The target is the signal recognition particle 19 kDa protein of a Candidatus Bathyarchaeota archaeon, a component of the machinery that directs new proteins to membranes. The site spans two helices and neighbouring loops and strands, and the binder is a nanobody.

Target sequence: MRSLCKVFTVKLPGKAIVWLVYLDANLPRRLGRKVPKSLAIEAPTLSELTEACKRLKLEFQLREDARYPRIWWGRRGYIIVDKFASKSKLLKTLALEIRRLRNEKAEYGRR

Starting nanobody: QVQLVESGGGLVQPGRSLRLSCAASGYDLKRGYTAWYRQAPGKQRELVASIIGDDITDYADSVKGRFTISRDNGKNTVYLQMNSLKPEDTAVYYCNVRIRGYWGQGTQVTVSS

Predicted complex (target, then binder):
């Protein structure tokens, strides 16, 4: 009998799946966060995640309405992106770029 | 429009070093994905090293500790420092941006006695 855990883990050759919850500072690791809280993003959005990909010149596919299995009531969505590094380095790269774009918006908004 | 020019290849003895350069024109290497790939005769092209964002790097297991990728944004150039070269490192080395995007013509590295 096949394990049901494969239903929720999609493996694509040369690709990585990045759920929005992976980066969410308001979630504990046991509920899906996959980066340290010091790197995580408060209230991350799919728009920010896709903008980070564009700024890093990465190609991606967006899935807006998918629910993360253990927190189906929480933040939705993931991207499929070329796996340019180990999963942990890939997530760190994306988180840092979201922080960068937020810092730029904060500076631009100050007059 | 986009051009990537690799240089620095050559014939060297095992244990020696080479530094490869990838100079870009028509494309700003700043922050983006840049990688070195290599292809030996009869084999598939394989990732060697990559750099992205604020110099976040990754390496193939076979080159970890011997190769170093770096970037000079002022010269719009990415480097591959190859130390302790082995015959297994013999290949054509290619620079690539945007993963499936643009490729250079390659530079030959031959490690032989």
């Amino acid at each position: 009998m096949r394990s049901l855990c494969k239903v929720f883990t999609v493996k694509l050759p040369g690709k990585a799946i990045v759920w929005l919850v992976y980066l969410d500072a308001n979630l504990p690791r046991r509920l899906g966060r996959k980066v340290p809280k010091s790197l995580a993003i408060e209230a991350p959005t799919l728009s920010e995640l896709t903008e980070a990909c564009k700024r890093l010149k990465l190609e991606f596919q967006l899935r807006e309405d998918a629910r993360y299995p253990r927190i189906w009531w929480g933040r939705r969505g993931y991207i499929i992106v070329d796996k340019f590094a180990s999963k942990s380095k890939l997530l760190k790269t994306l988180a840092l770029e979201i922080r960068r774009l937020r810092n730029e918006k904060a500076e631009y908004g100050r007059r | 429009q986009v051009q990537l020019v690799e240089s620095g290849g050559g014939l060297v003895q095992p244990g020696r070093s080479l530094r490869l350069s990838c100079a870009a024109s028509g494309y700003d290497l700043k922050r983006g994905y840049t990688a070195w790939y290599r292809q030996a005769p009869g084999k598939q092209r394989e990732l060697v090293a990559s750099i992205i964002g604020d110099d976040i790097t990754d390496y193939a297991d076979s080159v970890k500790g011997r190769f170093t990728i770096s970037r000079d944004n002022g010269k719009n150039t990415v480097y591959l420092q190859m130390n302790s070269l082995k015959p297994e490192d013999t290949a054509v080395y290619y620079c690539n941006v945007r993963i499936r995007g643009y490729w250079g013509q390659g530079t030959q590295v031959t490690v032989s006695s």

Residues are numbered sequentially along each chain, not by an antibody scheme. All structures and outcomes here are computed, so experiments could tell a different story. Each candidate is built on, and compared with, the best design so far, called the parent sequence. Mutations always refer to the binder.

## Candidate 1: R31V, G32S

For the R31V and G32S variant, the predicted strength of binding shrinks sharply. In the parent's CDR1, Arg31 forms a salt bridge with target Glu97 and lies against target Arg100, while Gly32 grazes target Leu56 and Lys57. Valine cannot supply that bridge, which may matter, but no reliable pose emerges to show the new contacts.

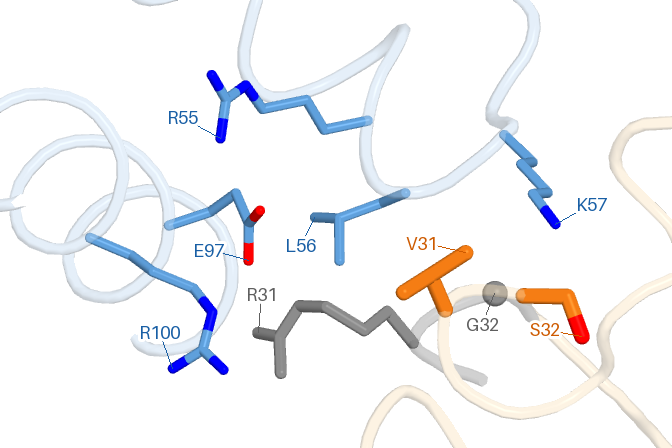
R31V and G32S on the parent's pose near target Leu56, Lys57, Glu97 and Arg100, with old side chains gray, new ones orange and target residues blue. Dashes in these pictures mark polar contacts in a single prediction; some don't hold up in repeat predictions, and the text doesn't count them.

## Candidate 2: G32S, D58M

Predicted affinity after G32S and D58M stands below that of the parent sequence. Ser32 rests against target Lys57. In CDR2, Met58 touches target Ala85 and Lys89, but lacks Asp58's salt bridge to Lys89 and hydrogen bond to the target's Ser86 backbone. Nonpolar contact seems a poor substitute here, although Ser32 may share the blame.

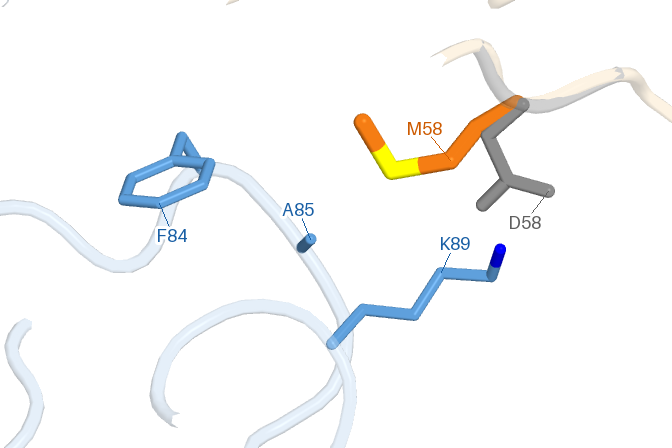
D58M in the new pose, beside target Phe84, Ala85 and Lys89.

## Candidate 3: Y27Q, I52L

The expectation is that Y27Q with I52L greatly weakens binding. The parent's Tyr27 leans on target Lys57, and its Ile52 nestles among target Leu56, Leu58, Phe84 and Thr93. Leucine is equally hydrophobic but branches differently, so it may fit this patch badly. With no dependable pose, that cannot be separated from losing the tyrosine ring.

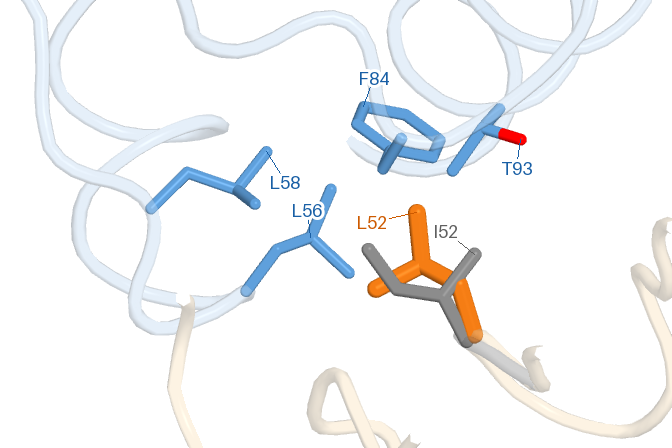
I52L on the parent's pose, among target Leu56, Leu58, Phe84 and Thr93.

## Candidate 4: Y33F, S50Y, I99V

Grafting Y33F, S50Y and I99V onto the parent sequence improves its modelled grip on the target. Phe33 keeps Tyr33's contact with target Phe84. Tyr50 trades Ser50's hydrogen bond to the Phe84 backbone for packing against Phe84 and Ala85. In CDR3, Val99 retains Ile99's contact with target Asp82 and also reaches Phe84.

Enclosing that hydrophobic ring more fully plausibly outweighs the lost hydrogen bonds, including one from the backbone of binder Thr57 to target Lys89. All three mutations are carried forward.

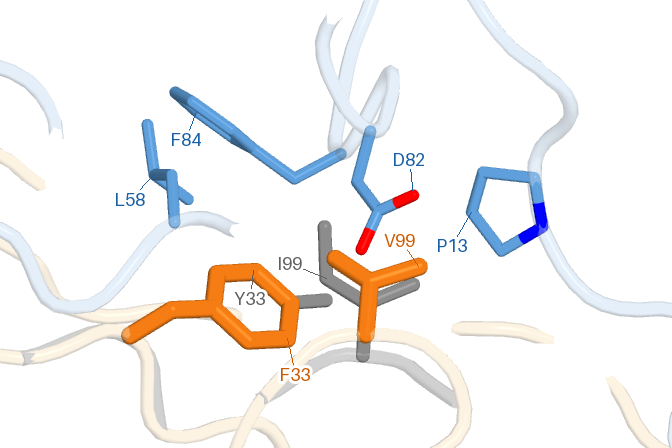
I99V and Y33F in the new pose, near target Leu58, Asp82 and Phe84.

## Candidate 5: D28S, G32V, R100S

As a variant of the parent sequence, the D28S, G32V and R100S design is a weaker predicted binder. Ser28 loses Asp28's backbone hydrogen bond to target Lys57, which Val32 now presses against. Binder Arg100 only brushes target Gly14 in this parent, and serine makes no lasting contact. The pose moves, perhaps to accommodate valine, and a new salt bridge from binder Asp55 to target Arg100 evidently does not compensate.

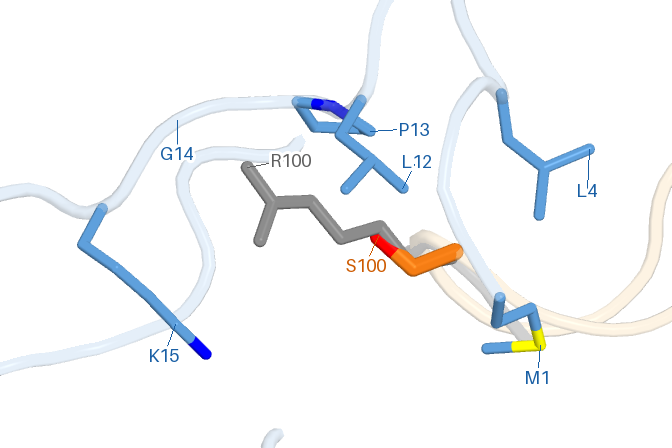
R100S near target Pro13, Gly14 and Lys15.

## Candidate 6: D58N, R98Y

With D58N and R98Y, computed binding strength drops steeply. The parent's Asp58 pairs with target Lys89, and its Arg98 with target Glu59. Both replacements are neutral, so the loss of two salt bridges is a likely explanation, though the variant cannot be placed with confidence.

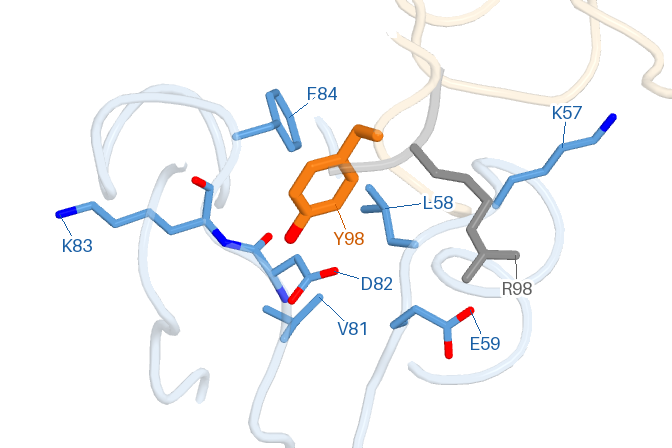
R98Y on the parent's pose, near target Lys57, Glu59 and Asp82.

## Candidate 7: F33E, I52T

Expected affinity after F33E and I52T falls far below the parent's. Binder Phe33 and Ile52 both contact target Phe84, and Ile52 also meets Leu56, Leu58 and Thr93. No trustworthy pose is found. Burying a charge and a hydroxyl against this largely nonpolar surface would presumably cost them their favorable contacts with water.

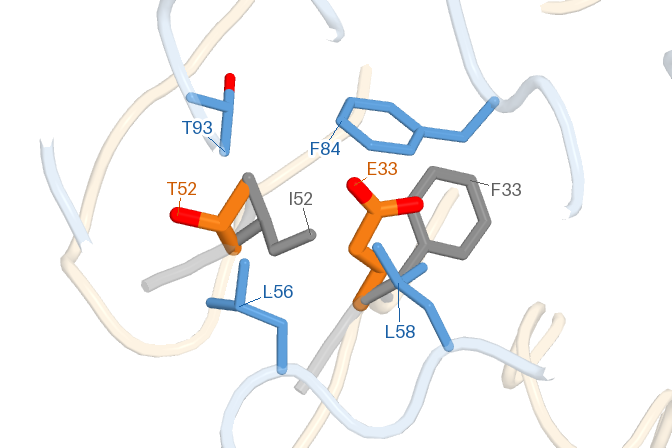
I52T and F33E on the parent's pose, near target Leu56, Leu58, Phe84 and Thr93.

## Candidate 8: R31H, Y50V, G53M

The prediction is that R31H, Y50V and G53M weaken binding severely. Histidine is shorter than Arg31 and mostly neutral, making it a poor partner for target Glu97. Valine offers less surface than Tyr50 to target Phe84 and Ala85, and methionine adds bulk where Gly53 skims target Leu56. The pose is too uncertain to tell which matters.

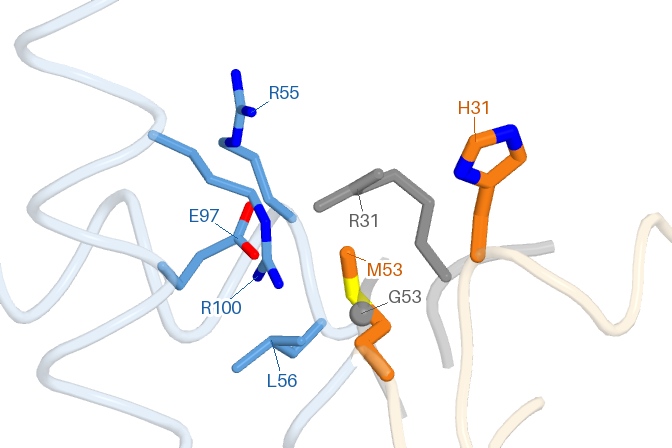
R31H and G53M near target Arg55, Leu56, Glu97 and Arg100.

## Candidate 9: F33Y, Y50S

Putting F33Y and Y50S into the parent sequence loosens its predicted grip. These restore two starting residues while keeping Val99. Tyr33 still contacts target Phe84, but Ser50 hardly reaches it, and binder Thr57 regains its hydrogen bond to target Lys89. The comparison supports Phe33 and Tyr50 as a pair, with the contacts suggesting that the ring at 50 matters more.

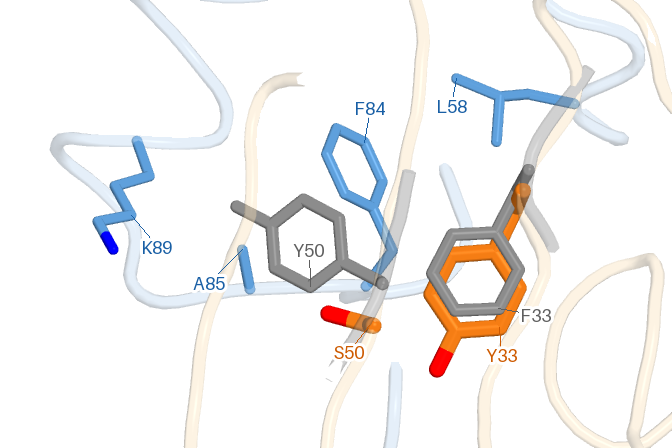
F33Y and Y50S near target Phe84, Ala85 and Lys89.

## Candidate 10: L29I, R98K

The L29I and R98K variant is a stronger predicted binder than the parent sequence. Ile29 lightly touches target Lys57, whereas Leu29 has no stable contact. Lys98 preserves the salt bridge to target Glu59 and adds packing against it. Binder Arg100 also gains a salt bridge to target Asp82 and a hydrogen bond to the target's Gly14 backbone, so part of the benefit may be indirect. Both mutations are carried forward.

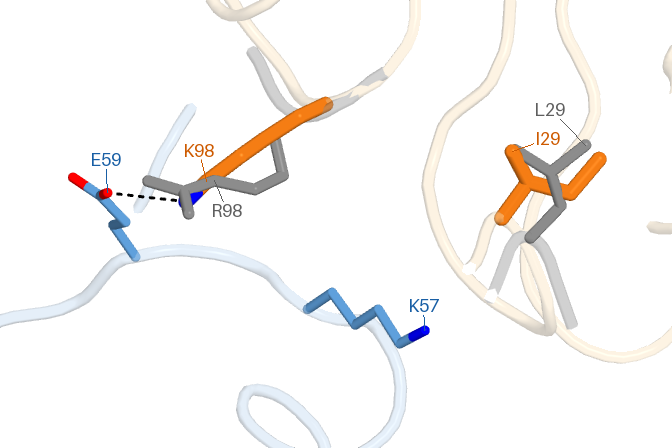
R98K and L29I with target Lys57 and Glu59.

## Candidate 11: I29V, F33L, R100K

For the I29V, F33L and R100K variant, modelled binding strength shrinks greatly. Val29 slips away from target Lys57, while Leu33 still contacts target Phe84. Lys100 keeps none of binder Arg100's links to target Asp82 and the Pro13 and Gly14 backbone, and binder Lys98 loses target Glu59. Arginine's branched tip can donate hydrogen bonds in several directions, so equal charge may not be enough.

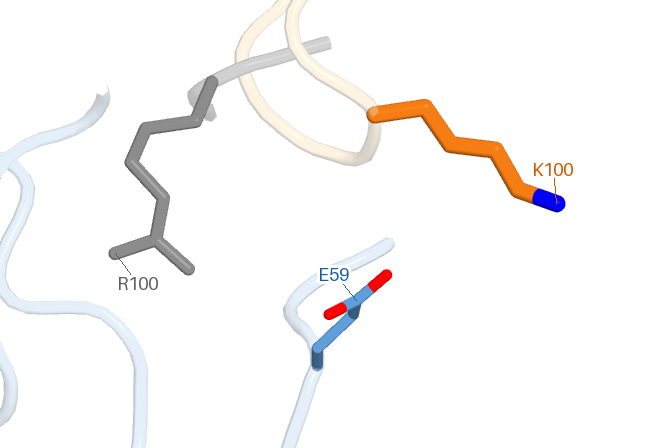
R100K in the new pose, with target Glu59.

## Candidate 12: G32L, F33A, Y50H

Predicted affinity after G32L, F33A and Y50H lies well below the parent's. Alanine removes one ring contacting target Phe84, and histidine makes another smaller and more polar. Leucine may also crowd target Leu56 and Lys57 beside binder position 32. These remain inferences, since no convincing pose results.

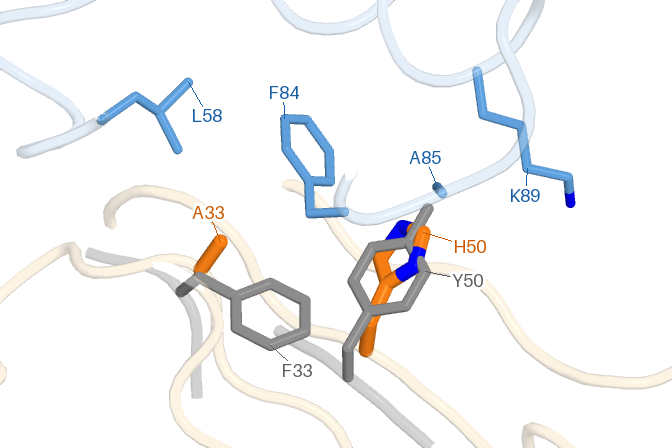
Y50H and F33A near target Leu58, Phe84 and Ala85.

## Candidate 13: R31Y, T34S

R31Y with T34S is expected to leave binding about unchanged. Tyr31 gives up the salt bridge to target Glu97 but lies against target Arg55 and Arg100, and binder Asp54 loses its bridge to the latter. Added packing and relief of repulsion between arginines may offset these losses. Neither residue at binder position 34 holds a target contact. The parent sequence is kept.

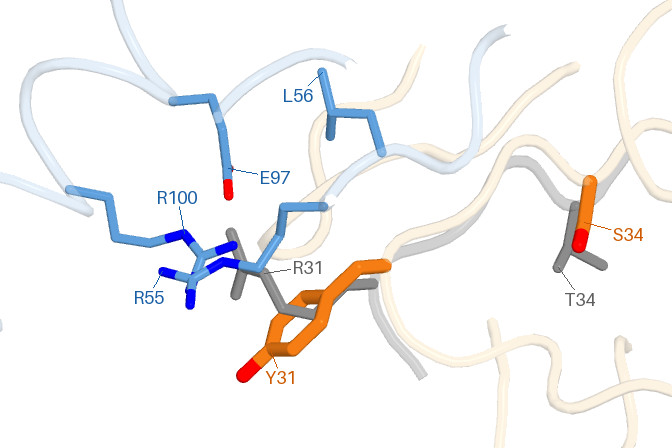
R31Y and T34S with target Arg55, Glu97 and Arg100.

## Candidate 14: G32S, G53R, D54T

Adding G32S, G53R and D54T to the parent sequence drastically loosens its computed grip. Both binder glycines sit close to target Leu56, where side chains may lack room. Threonine cannot reproduce Asp54's salt bridge with target Arg100, and Arg53 brings positive charge toward an already basic surface. No reliable pose is available to test these ideas.

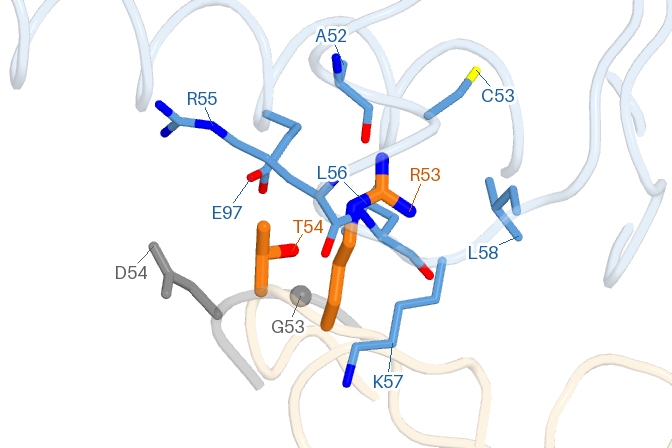
D54T and G53R on the parent's pose, near target Arg55, Leu56 and Glu97.

## Candidate 15: T34S, K98R

The T34S and K98R variant is predicted to bind about as well as the parent sequence. Ser34, like Thr34, has no persistent target contact. Arg98 loses lysine's packing on target Glu59 but keeps the salt bridge. Either positive residue appears to serve, which cautions against crediting lysine alone for the gain in candidate 10. The parent sequence stays.

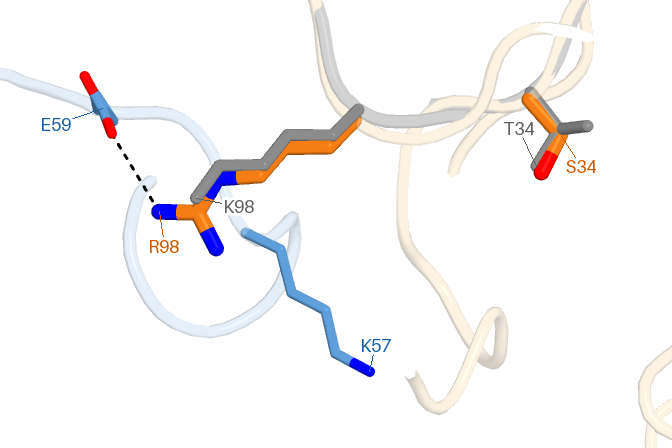
K98R and T34S with target Lys57 and Glu59.

## Candidate 16: G32N, I56V

With G32N and I56V, predicted binding strength declines sharply. Asn32 presses on target Lys57, while the shorter Val56 only skims target Thr93 and Leu96, which Ile56 contacts closely. The binder shifts, and its Asp28 loses the backbone hydrogen bond to target Lys57. Crowding at one position and underfilling at the other could both contribute.

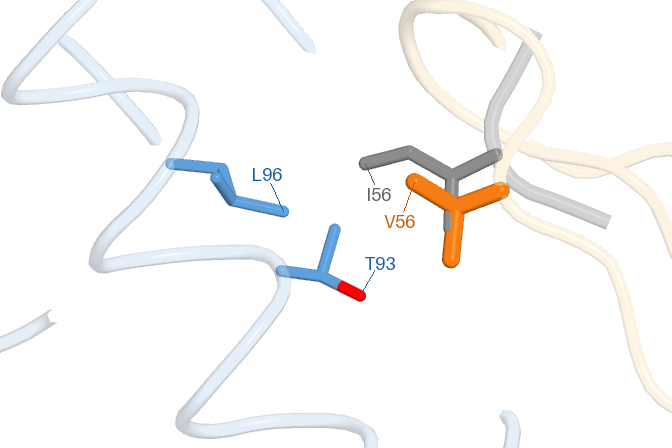
I56V beside target Thr93 and Leu96.

## What the predictions favor

The best design is candidate 10, carrying L29I, Y33F, S50Y, R98K and I99V. It is predicted to bind far better than the starting nanobody, and its interface is modelled with confidence.

Final sequence: QVQLVESGGGLVQPGRSLRLSCAASGYDIKRGFTAWYRQAPGKQRELVAYIIGDDITDYADSVKGRFTISRDNGKNTVYLQMNSLKPEDTAVYYCNVKVRGYWGQGTQVTVSS

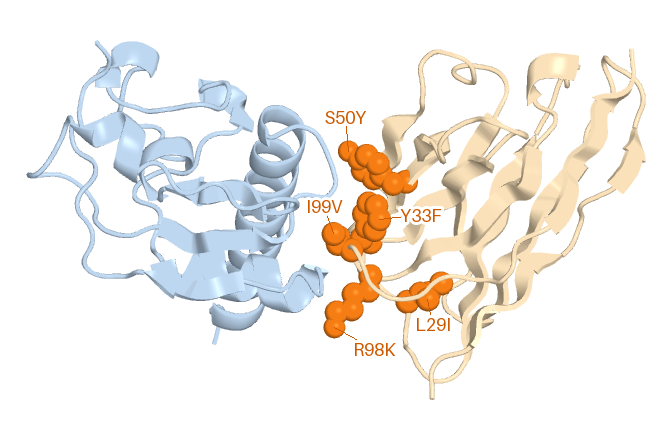
The final complex, with the target pale blue, the binder pale orange and side chains that differ from the start as orange spheres.

The predictions favor a hydrophobic center around target Phe84, with aromatic rings at binder positions 33 and 50 and valine at 99. Binder Ile52 and Ile56 extend this packing across target Leu56, Thr93 and Leu96.

Around that center, they favor complementary charges: binder Asp54 for target Arg100, binder Asp58 for target Lys89, and lysine or arginine at 98 for target Glu59. At binder position 100 they favor arginine, which reaches both target Asp82 and nearby backbone. Position 31 appears to accept arginine or tyrosine, and the CDR1 backbone at 28 and 30 hydrogen-bonds to target Lys57.

The changes to avoid are smaller or charged residues in the hydrophobic center, neutral replacements at 54, 58 and 98, and side chains in place of binder Gly32 or Gly53. Every candidate replacing either glycine fares worse in prediction, but mutations always come in groups, so these preferences are inferred from recurring patterns.